# Antibody variants against a Sphingomonas peptidase inhibitor I78 family protein

The only lysine in the target sequence sits on a strand between two valines, near a short helix and several loops. This is the site the starting antibody Fv occupies on a Sphingomonas protein of the peptidase inhibitor I78 family.

Target sequence: MMRLVTLLPLAFAAAACTPVDQAPPDAATPPSGAQCDATDVRALLGRMADAATVEEARTRAGARTVRQYVTGSALTMDFRPDRLNIETASDGTIVKVSCG

Starting Fv: VH: QVQLVQSGAEVKKPGSSVKVSCKASGGTFSLYRISWVRQAPGQGLEWMGWIFPSYGRTNYAQKFQGRVIITADESSNTAYMELNSLKSEDTAVYYCAKHGITVANKNDVILNNFFDIWGQGTMVTVSS VL: DIVLTQTPLSLPVSLGDQASISCRSSQSLQLSSGENYLHWYLQKPGQSPKLLIYKASNRFSGVPDRFSGSGSGTDFTLKISRVEAEDLGVYFCSQGLFGKPITFGAGTKLELK

Predicted structure:
Amino acid sequence: MMRLVTLLPLAFAAAACTPVDQAPPDAATPPSGAQCDATDVRALLGRMADAATVEEARTRAGARTVRQYVTGSALTMDFRPDRLNIETASDGTIVKVSCG
Amino acid sequence: QVQLVQSGAEVKKPGSSVKVSCKASGGTFSLYRISWVRQAPGQGLEWMGWIFPSYGRTNYAQKFQGRVIITADESSNTAYMELNSLKSEDTAVYYCAKHGITVANKNDVILNNFFDIWGQGTMVTVSS
Amino acid sequence: DIVLTQTPLSLPVSLGDQASISCRSSQSLQLSSGENYLHWYLQKPGQSPKLLIYKASNRFSGVPDRFSGSGSGTDFTLKISRVEAEDLGVYFCSQGLFGKPITFGAGTKLELK
């Protein structure tokens, strides 16, 4: 139980933009869009984007994966309904969160 | 309804320090980002720095680095700005202001660098 | 630091006039999202500044629709379609790009002729 929470950061570090397994419509993985909700992540705005905070943000949003990037980065135009996007300022401060 | 109420006007001598308070009411203070902005008489606005009260994290404008200390006390919902080594050019009205958070649908939540609530201002006069 | 240049510095008007205030930035304020991080404030005599427009064109809650903001990149405009007495005061633009010091224009004083 406790180790699962601690281990999750390592998995996403290796595969920050990885879930190749998209949610099928019904059963095995969450459906598109409706799953990720960034509203509850607002309490984490202004914090440093360390591994524990990023994992907390992912969990609060109900997202399967996280894409973390610095302000001004070029991003792919793909939409991933189960992905939380975390934008940081140059000092690591979380300034924007979104789903897609 | 969020309000920011500041401490009263102060008259100081050069070389001394001033500490201005900014008490928040309404809302959830631990979620706020508070900036301090000053305005010399007849002049424009100048950003001094911000604090995130929950963790005491700060960022200061380079001009004030080393002279300004911004703190917060969550138990009293109060932010403070202390300016040391005062000079006559520090005569100004000092404002605290809350950063705005915008939510666009459930998918975009942004901590902005605009100020949606301002305190009433505190006049600090530095005279020899 | 990003410099904001407002023109004019003083704008004499009659009540009912249209007013237009320019703010030019030394660097683009537009991010890849298309959003422009330029904001407008009004400071009435003896009062604290109040937010009018955020992110170039969004009216803040309670701001009358006679106020509109436009522009992108480095060139921004605030318009008042029909000036009223309560609109008099000093207008400031401000930029709020993430990770940069917050800066303000020098102000435009809207005053009666």

Nothing here is measured in a lab, and structures and outcomes alike are computed. Numbering runs sequentially along each chain, with no antibody scheme. Antibody residues are marked heavy-chain or light-chain.

At the start, the heavy-chain CDR-H3 pairs its backbone with the target's Val95 and Val97, while CDR-H2 lies by the target loop around Gly46. The light chain reaches the target's Thr71, Val95 and Lys96. Each variant is built on and compared with the reference, the best design so far.

Variant 1. Swapping heavy-chain Phe52 to Arg in CDR-H2 is predicted to impair binding severely. The phenylalanine only grazes the target's Leu45, Gly46 and Arg47. With arginine, no reliable pose emerges, so contacts cannot explain the loss. The starting design remains the reference.

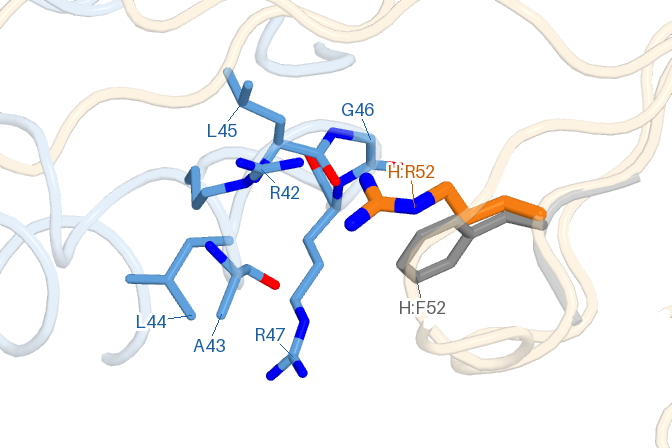
Heavy-chain Phe52 to Arg, laid onto the earlier pose by target Leu45, Gly46 and Arg47, with the old side chain gray, the new one orange and target residues blue. Here and below, any dashes link polar atoms that lie close in one sampled model; the text counts only contacts that most of the models share.

Variant 2. Heavy-chain Asn59 to Lys, also in CDR-H2, leaves predicted binding about the same. Neither side chain holds a steady contact with the target, so the added positive charge finds no lasting partner there. The swap is dropped.

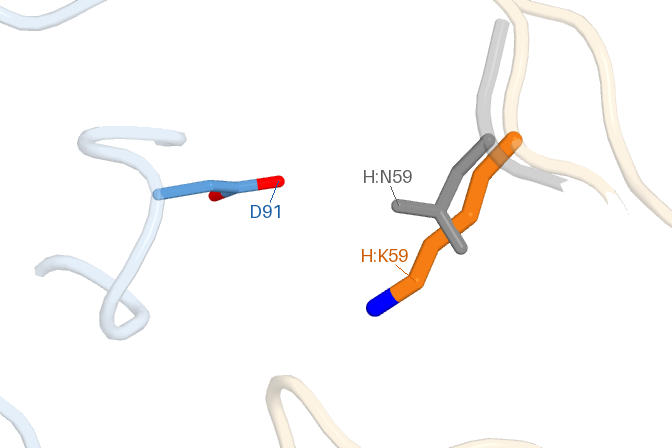
Heavy-chain Asn59 to Lys, shown with target Asp91.

Variant 3. Heavy-chain Asp108 to Thr in CDR-H3 is predicted to improve binding greatly. The aspartate merely brushes the target's Lys96, Val97 and Ser98, forming no salt bridge with the lysine. Threonine packs against Lys96 and Ser98. Heavy-chain Phe52 also settles on target Leu45, and heavy-chain Val109 on target Thr39. A small, neutral, beta-branched residue favors an extended backbone and probably fits better along this strand. This variant becomes the reference.

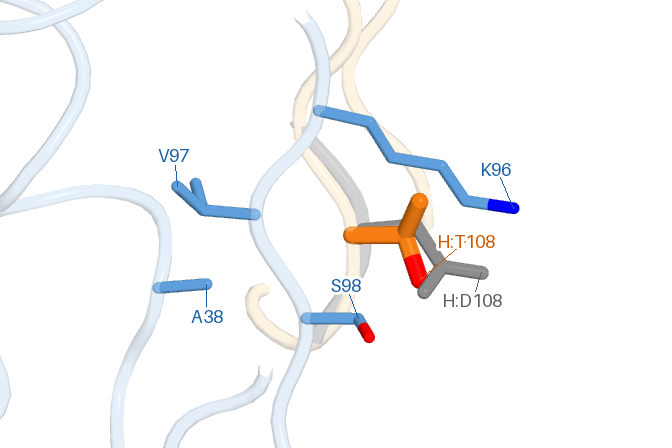
Heavy-chain Asp108 to Thr beside target Lys96, Val97 and Ser98.

Variant 4. With heavy-chain Lys106 to Tyr in CDR-H3, the prediction is impaired binding. Both residues rest on the target's Asp37 and form a backbone hydrogen bond with its Ala38. The pose shifts, however: heavy-chain Tyr55 gains a hydrogen bond to target Arg47, while heavy-chain Thr108 leaves target Lys96. The ring may be awkward to accommodate here, and a positive charge near Asp37 may help even without a steady salt bridge. Lysine stays.

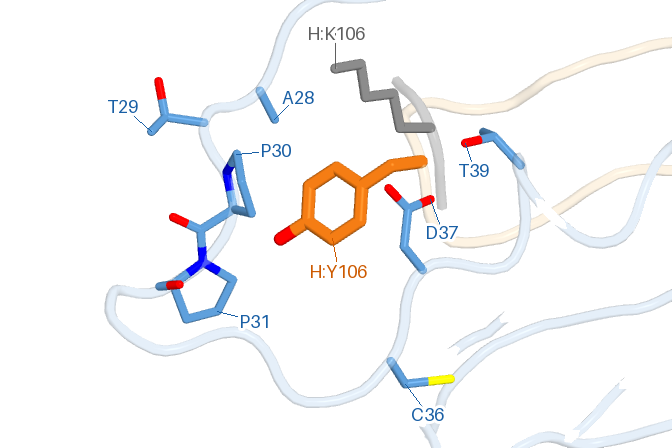
Heavy-chain Lys106 to Tyr near target Cys36, Asp37 and Thr39, with the old binder laid onto the new pose.

Variant 5. Changing heavy-chain Tyr55 to Arg in CDR-H2 makes little difference to predicted binding. Tyrosine lies against the target's Arg47, and the swap puts a like charge close to that residue. Meanwhile heavy-chain Asn107 picks up packing on target Cys99. Repulsion might be expected to cost more, and the contacts do not show why it is tolerated. The reference is unchanged.

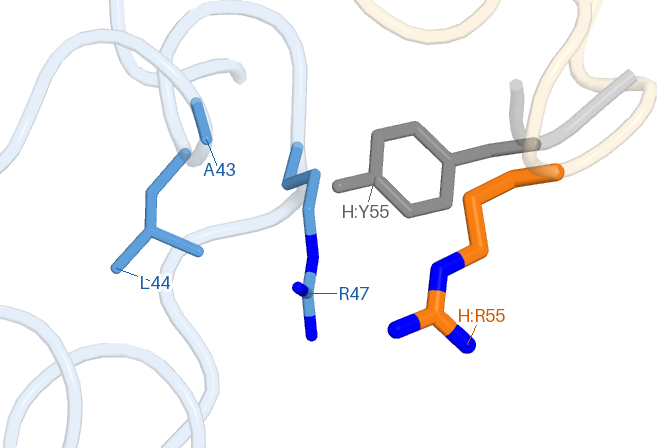
Heavy-chain Tyr55 to Arg next to target Ala43, Leu44 and Arg47.

Variant 6. Light-chain Glu35 to Phe in CDR-L1 is predicted to impair binding sharply. Glutamate forms a salt bridge with the target's Lys96, whereas phenylalanine finds no stable contact. Heavy-chain Val109 also loses its packing on target Thr39. The likely cause is that the lysine's charged tip is left without its partner. Glutamate is kept.

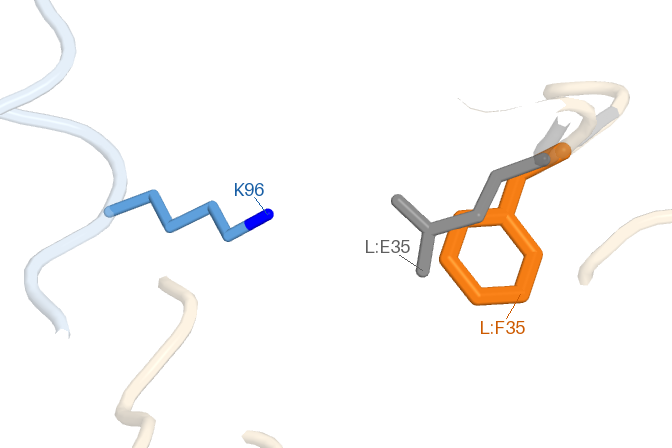
Light-chain Glu35 to Phe, shown with target Lys96.

Variant 7. For heavy-chain Leu111 to Ile in CDR-H3, a large impairment of binding is predicted. Isoleucine keeps leucine's packing on the target's Leu45 and backbone hydrogen bond with Val95, and adds packing on Val95. Heavy-chain Arg57 gains packing on target Thr93, and light-chain Ser32 bonds to the backbone of target Ser73. Yet the contacts that arrived with variant 3 fall away: heavy-chain Phe52 from target Leu45, heavy-chain Thr108 from target Lys96, and heavy-chain Val109 from target Thr39. Moving the branch closer to the backbone may unsettle the whole loop. Leucine stays.

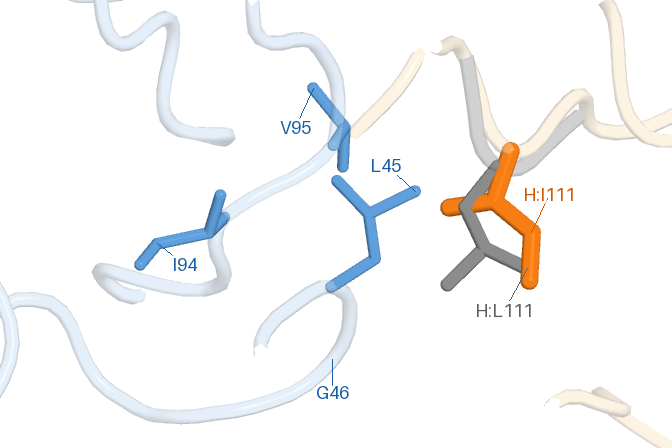
Heavy-chain Leu111 to Ile among target Leu45, Gly46, Ile94 and Val95.

Variant 8. Swapping heavy-chain Arg57 to Ala in CDR-H2 is predicted to impair binding. Arginine forms a salt bridge with the target's Asp91, hydrogen bonds to Thr93 and the Gly46 backbone, and packs on Met48. Alanine keeps none of this, and heavy-chain Phe52 and Val109 slip off target Leu45 and Thr39, respectively. The long, charged side chain appears to tie neighboring parts of the site together, and it is retained.

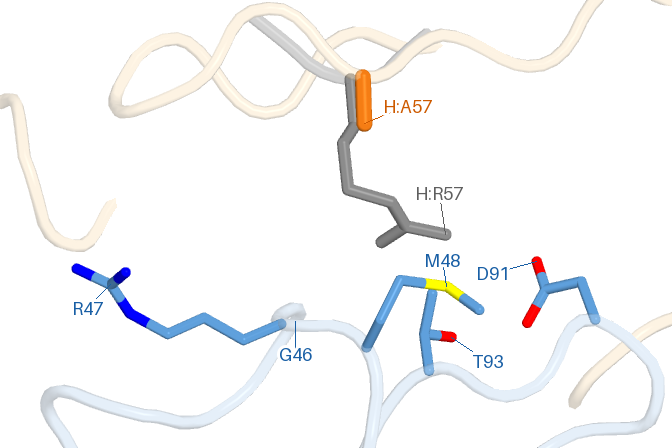
Heavy-chain Arg57 to Ala facing target Gly46, Met48, Asp91 and Thr93.

Variant 9. Heavy-chain Ile110 to Thr in CDR-H3 and light-chain Phe98 to Pro in CDR-L3 are together predicted to improve binding. Threonine packs on the target's Lys96 as isoleucine did. Proline keeps phenylalanine's contact with target Thr71 but gives up Val95, which heavy-chain Leu111 now packs against. Heavy-chain Tyr55 reaches target Gly46, and light-chain Ser32 bonds to the backbone of target Ser73. The smaller residues may let the loops sit closer, though neither swap can be credited alone. Both pass into the new reference.

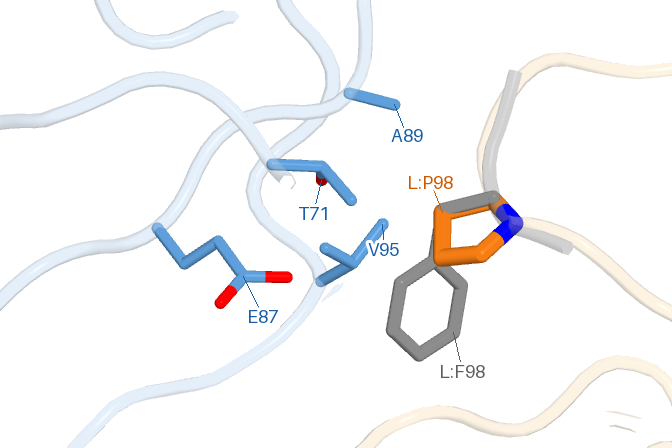
Light-chain Phe98 to Pro near target Thr71, Ala89 and Val95.

Variant 10. Heavy-chain Phe52 to Arg, now made on this reference, leaves predicted binding essentially level. Arginine retains phenylalanine's packing on the target's Gly46 and adds hydrogen bonds to the backbone of Ala43 and Leu45. In exchange, heavy-chain Arg57 loses its bonds to target Gly46 and Asp91, and heavy-chain Tyr55 leaves Gly46. The gains and losses seem to cancel. The contrast with variant 1 shows that a swap's effect can depend on the rest of the design. Phenylalanine stays.

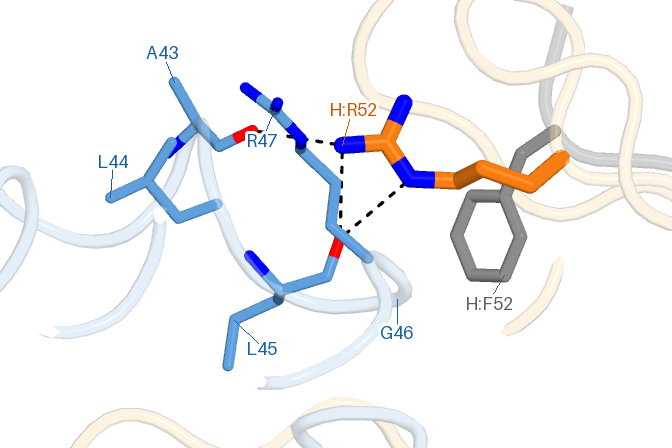
Heavy-chain Phe52 to Arg against target Ala43, Leu45 and Gly46.

Variant 11. Binding is predicted to be impaired by heavy-chain Thr108 to Leu. Leucine packs on the same target residues, Lys96 and Ser98, but heavy-chain Tyr55 loses target Gly46 and heavy-chain Val109 loses target Thr39. Taken with variant 3, this suggests that removing the aspartate's charge is not the whole story, and that threonine's compact shape or hydroxyl matters too. Threonine is kept.

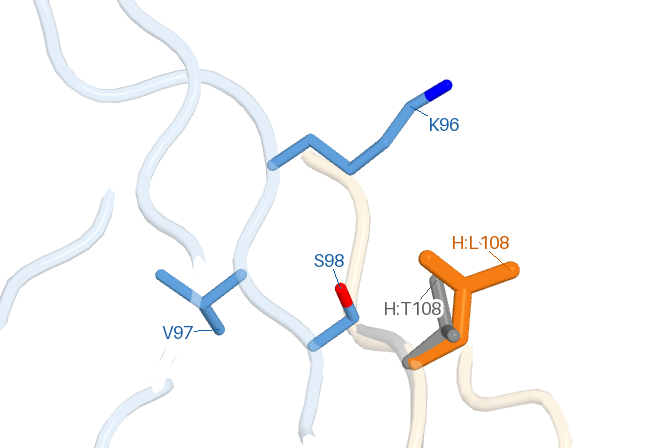
Heavy-chain Thr108 to Leu over target Lys96, Val97 and Ser98.

Variant 12. Changing heavy-chain Val109 to Tyr in CDR-H3 is predicted to improve binding. Tyrosine preserves valine's packing on the target's Ala38, Thr39, Arg42 and Val97, along with the backbone bond to Val97, and adds a hydrogen bond to Thr39. It gives up target Leu45, which heavy-chain Ile101 now contacts. Heavy-chain Asn107 trades its backbone bond with target Cys99 for a hydrogen bond to the Ala38 backbone, and heavy-chain Leu111 stops packing on target Val95. A ring with a polar tip seems well suited to this partly polar space between helix and strand. The variant becomes the reference.

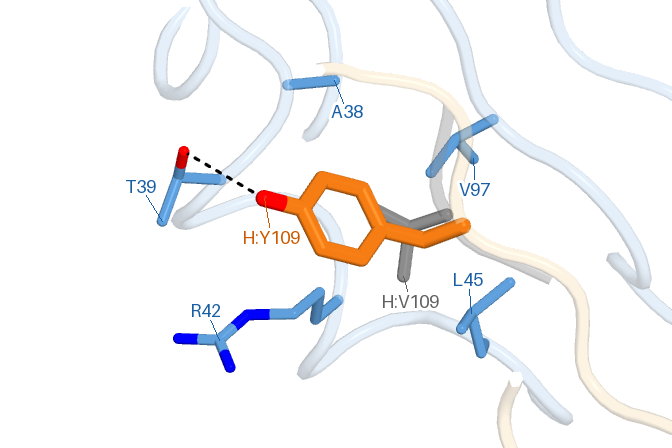
Heavy-chain Val109 to Tyr among target Ala38, Thr39, Arg42, Leu45 and Val97.

Variant 13. Pairing heavy-chain Asn107 to Tyr in CDR-H3 with light-chain Gly99 to Tyr in CDR-L3 is predicted to impair binding heavily. Asparagine packs on the target's Asp37 and Ala38 and bonds to the Ala38 backbone. Its replacement instead packs on target Cys99 and pairs with that backbone. The light-chain glycine, which only skims target Ala89 and Ser90, gives way to a ring resting on target Thr71, and heavy-chain Leu111 regains target Val95. Losing the hold on the helix or the glycine's flexibility could be responsible, but the effects cannot be separated. Both swaps are dropped.

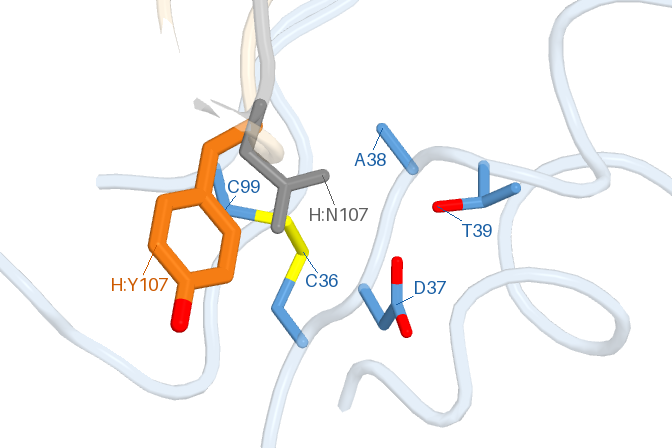
Heavy-chain Asn107 to Tyr near target Asp37, Ala38 and Cys99.

Variant 14. Heavy-chain Thr110 to Asn is predicted to impair binding. Both residues pack on the target's Lys96, and heavy-chain Leu111 even recovers packing on target Val95, so the contacts do not account for the decline. One possibility is that asparagine supports an extended backbone less well than beta-branched threonine or isoleucine. Threonine stays.

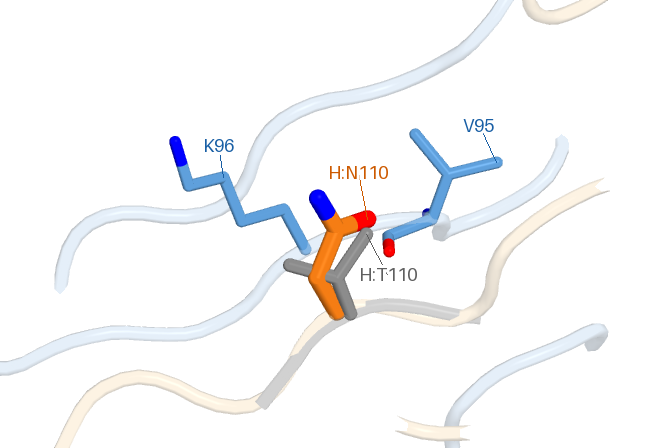
Heavy-chain Thr110 to Asn beside target Val95 and Lys96.

Variant 15. With light-chain Leu31 to Phe in CDR-L1, predicted binding holds about steady. The ring extends leucine's contact with the target's Thr71 to Gly72, but light-chain Ser32 loses its hydrogen bond to the target's Ser73 backbone. The exchange appears roughly even, and leucine is retained.

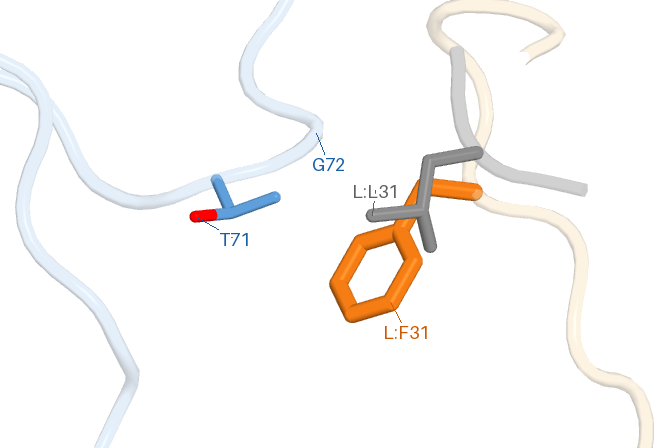
Light-chain Leu31 to Phe at target Thr71 and Gly72.

Variant 16. Swapping heavy-chain Phe52 to Trp is predicted to impair binding. The larger ring covers the target's Leu45 as well as Gly46, while light-chain Ser32, across the interface, loses its bond to the target's Ser73 backbone. The rigid bulk may nudge the Fv out of position, though the contacts give only weak support for this. The reference stands.

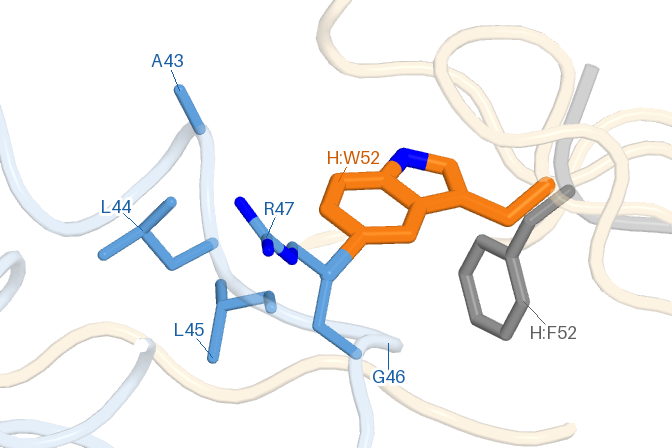
Heavy-chain Phe52 to Trp against target Leu45, Gly46 and Arg47.

The best design overall is variant 12, which carries heavy-chain Asp108 to Thr, Val109 to Tyr and Ile110 to Thr, plus light-chain Phe98 to Pro. It is predicted to bind far better than the starting Fv, and its interface is modelled with confidence.

Final Fv: VH: QVQLVQSGAEVKKPGSSVKVSCKASGGTFSLYRISWVRQAPGQGLEWMGWIFPSYGRTNYAQKFQGRVIITADESSNTAYMELNSLKSEDTAVYYCAKHGITVANKNTYTLNNFFDIWGQGTMVTVSS VL: DIVLTQTPLSLPVSLGDQASISCRSSQSLQLSSGENYLHWYLQKPGQSPKLLIYKASNRFSGVPDRFSGSGSGTDFTLKISRVEAEDLGVYFCSQGLPGKPITFGAGTKLELK

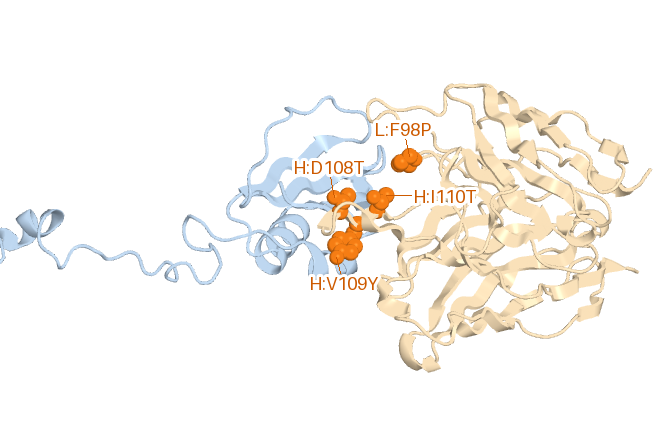
The whole final complex, with the target pale blue, the binder pale orange and side chains that differ from the start as orange spheres.

Against this target, the predictions favor a CDR-H3 whose backbone pairs with the strand at Val95 and Val97. They prefer compact threonines at heavy-chain 108 and 110 against target Lys96, a tyrosine at heavy-chain 109 reaching target Thr39, and a leucine at heavy-chain 111 on target Leu45. On either side they favor charged anchors: light-chain Glu35 for target Lys96, and heavy-chain Arg57 for target Asp91 and its neighbors. Heavy-chain Asn107 and light-chain Pro98 belong to the best design, though neither is tested alone.

The predictions disfavor removing either anchor, as well as aspartate or leucine at heavy-chain 108, asparagine at 110, isoleucine at 111, tyrosine at 106 and the paired tyrosines at heavy-chain 107 and light-chain 99. At heavy-chain 52, tryptophan does worse than phenylalanine and arginine is at best neutral. Heavy-chain 55 and 59 and light-chain 31 tolerate the swaps tried without gaining from them. Added local contact often comes with losses elsewhere, so the predictions favor side chains that fit while leaving the rest of the interface seated.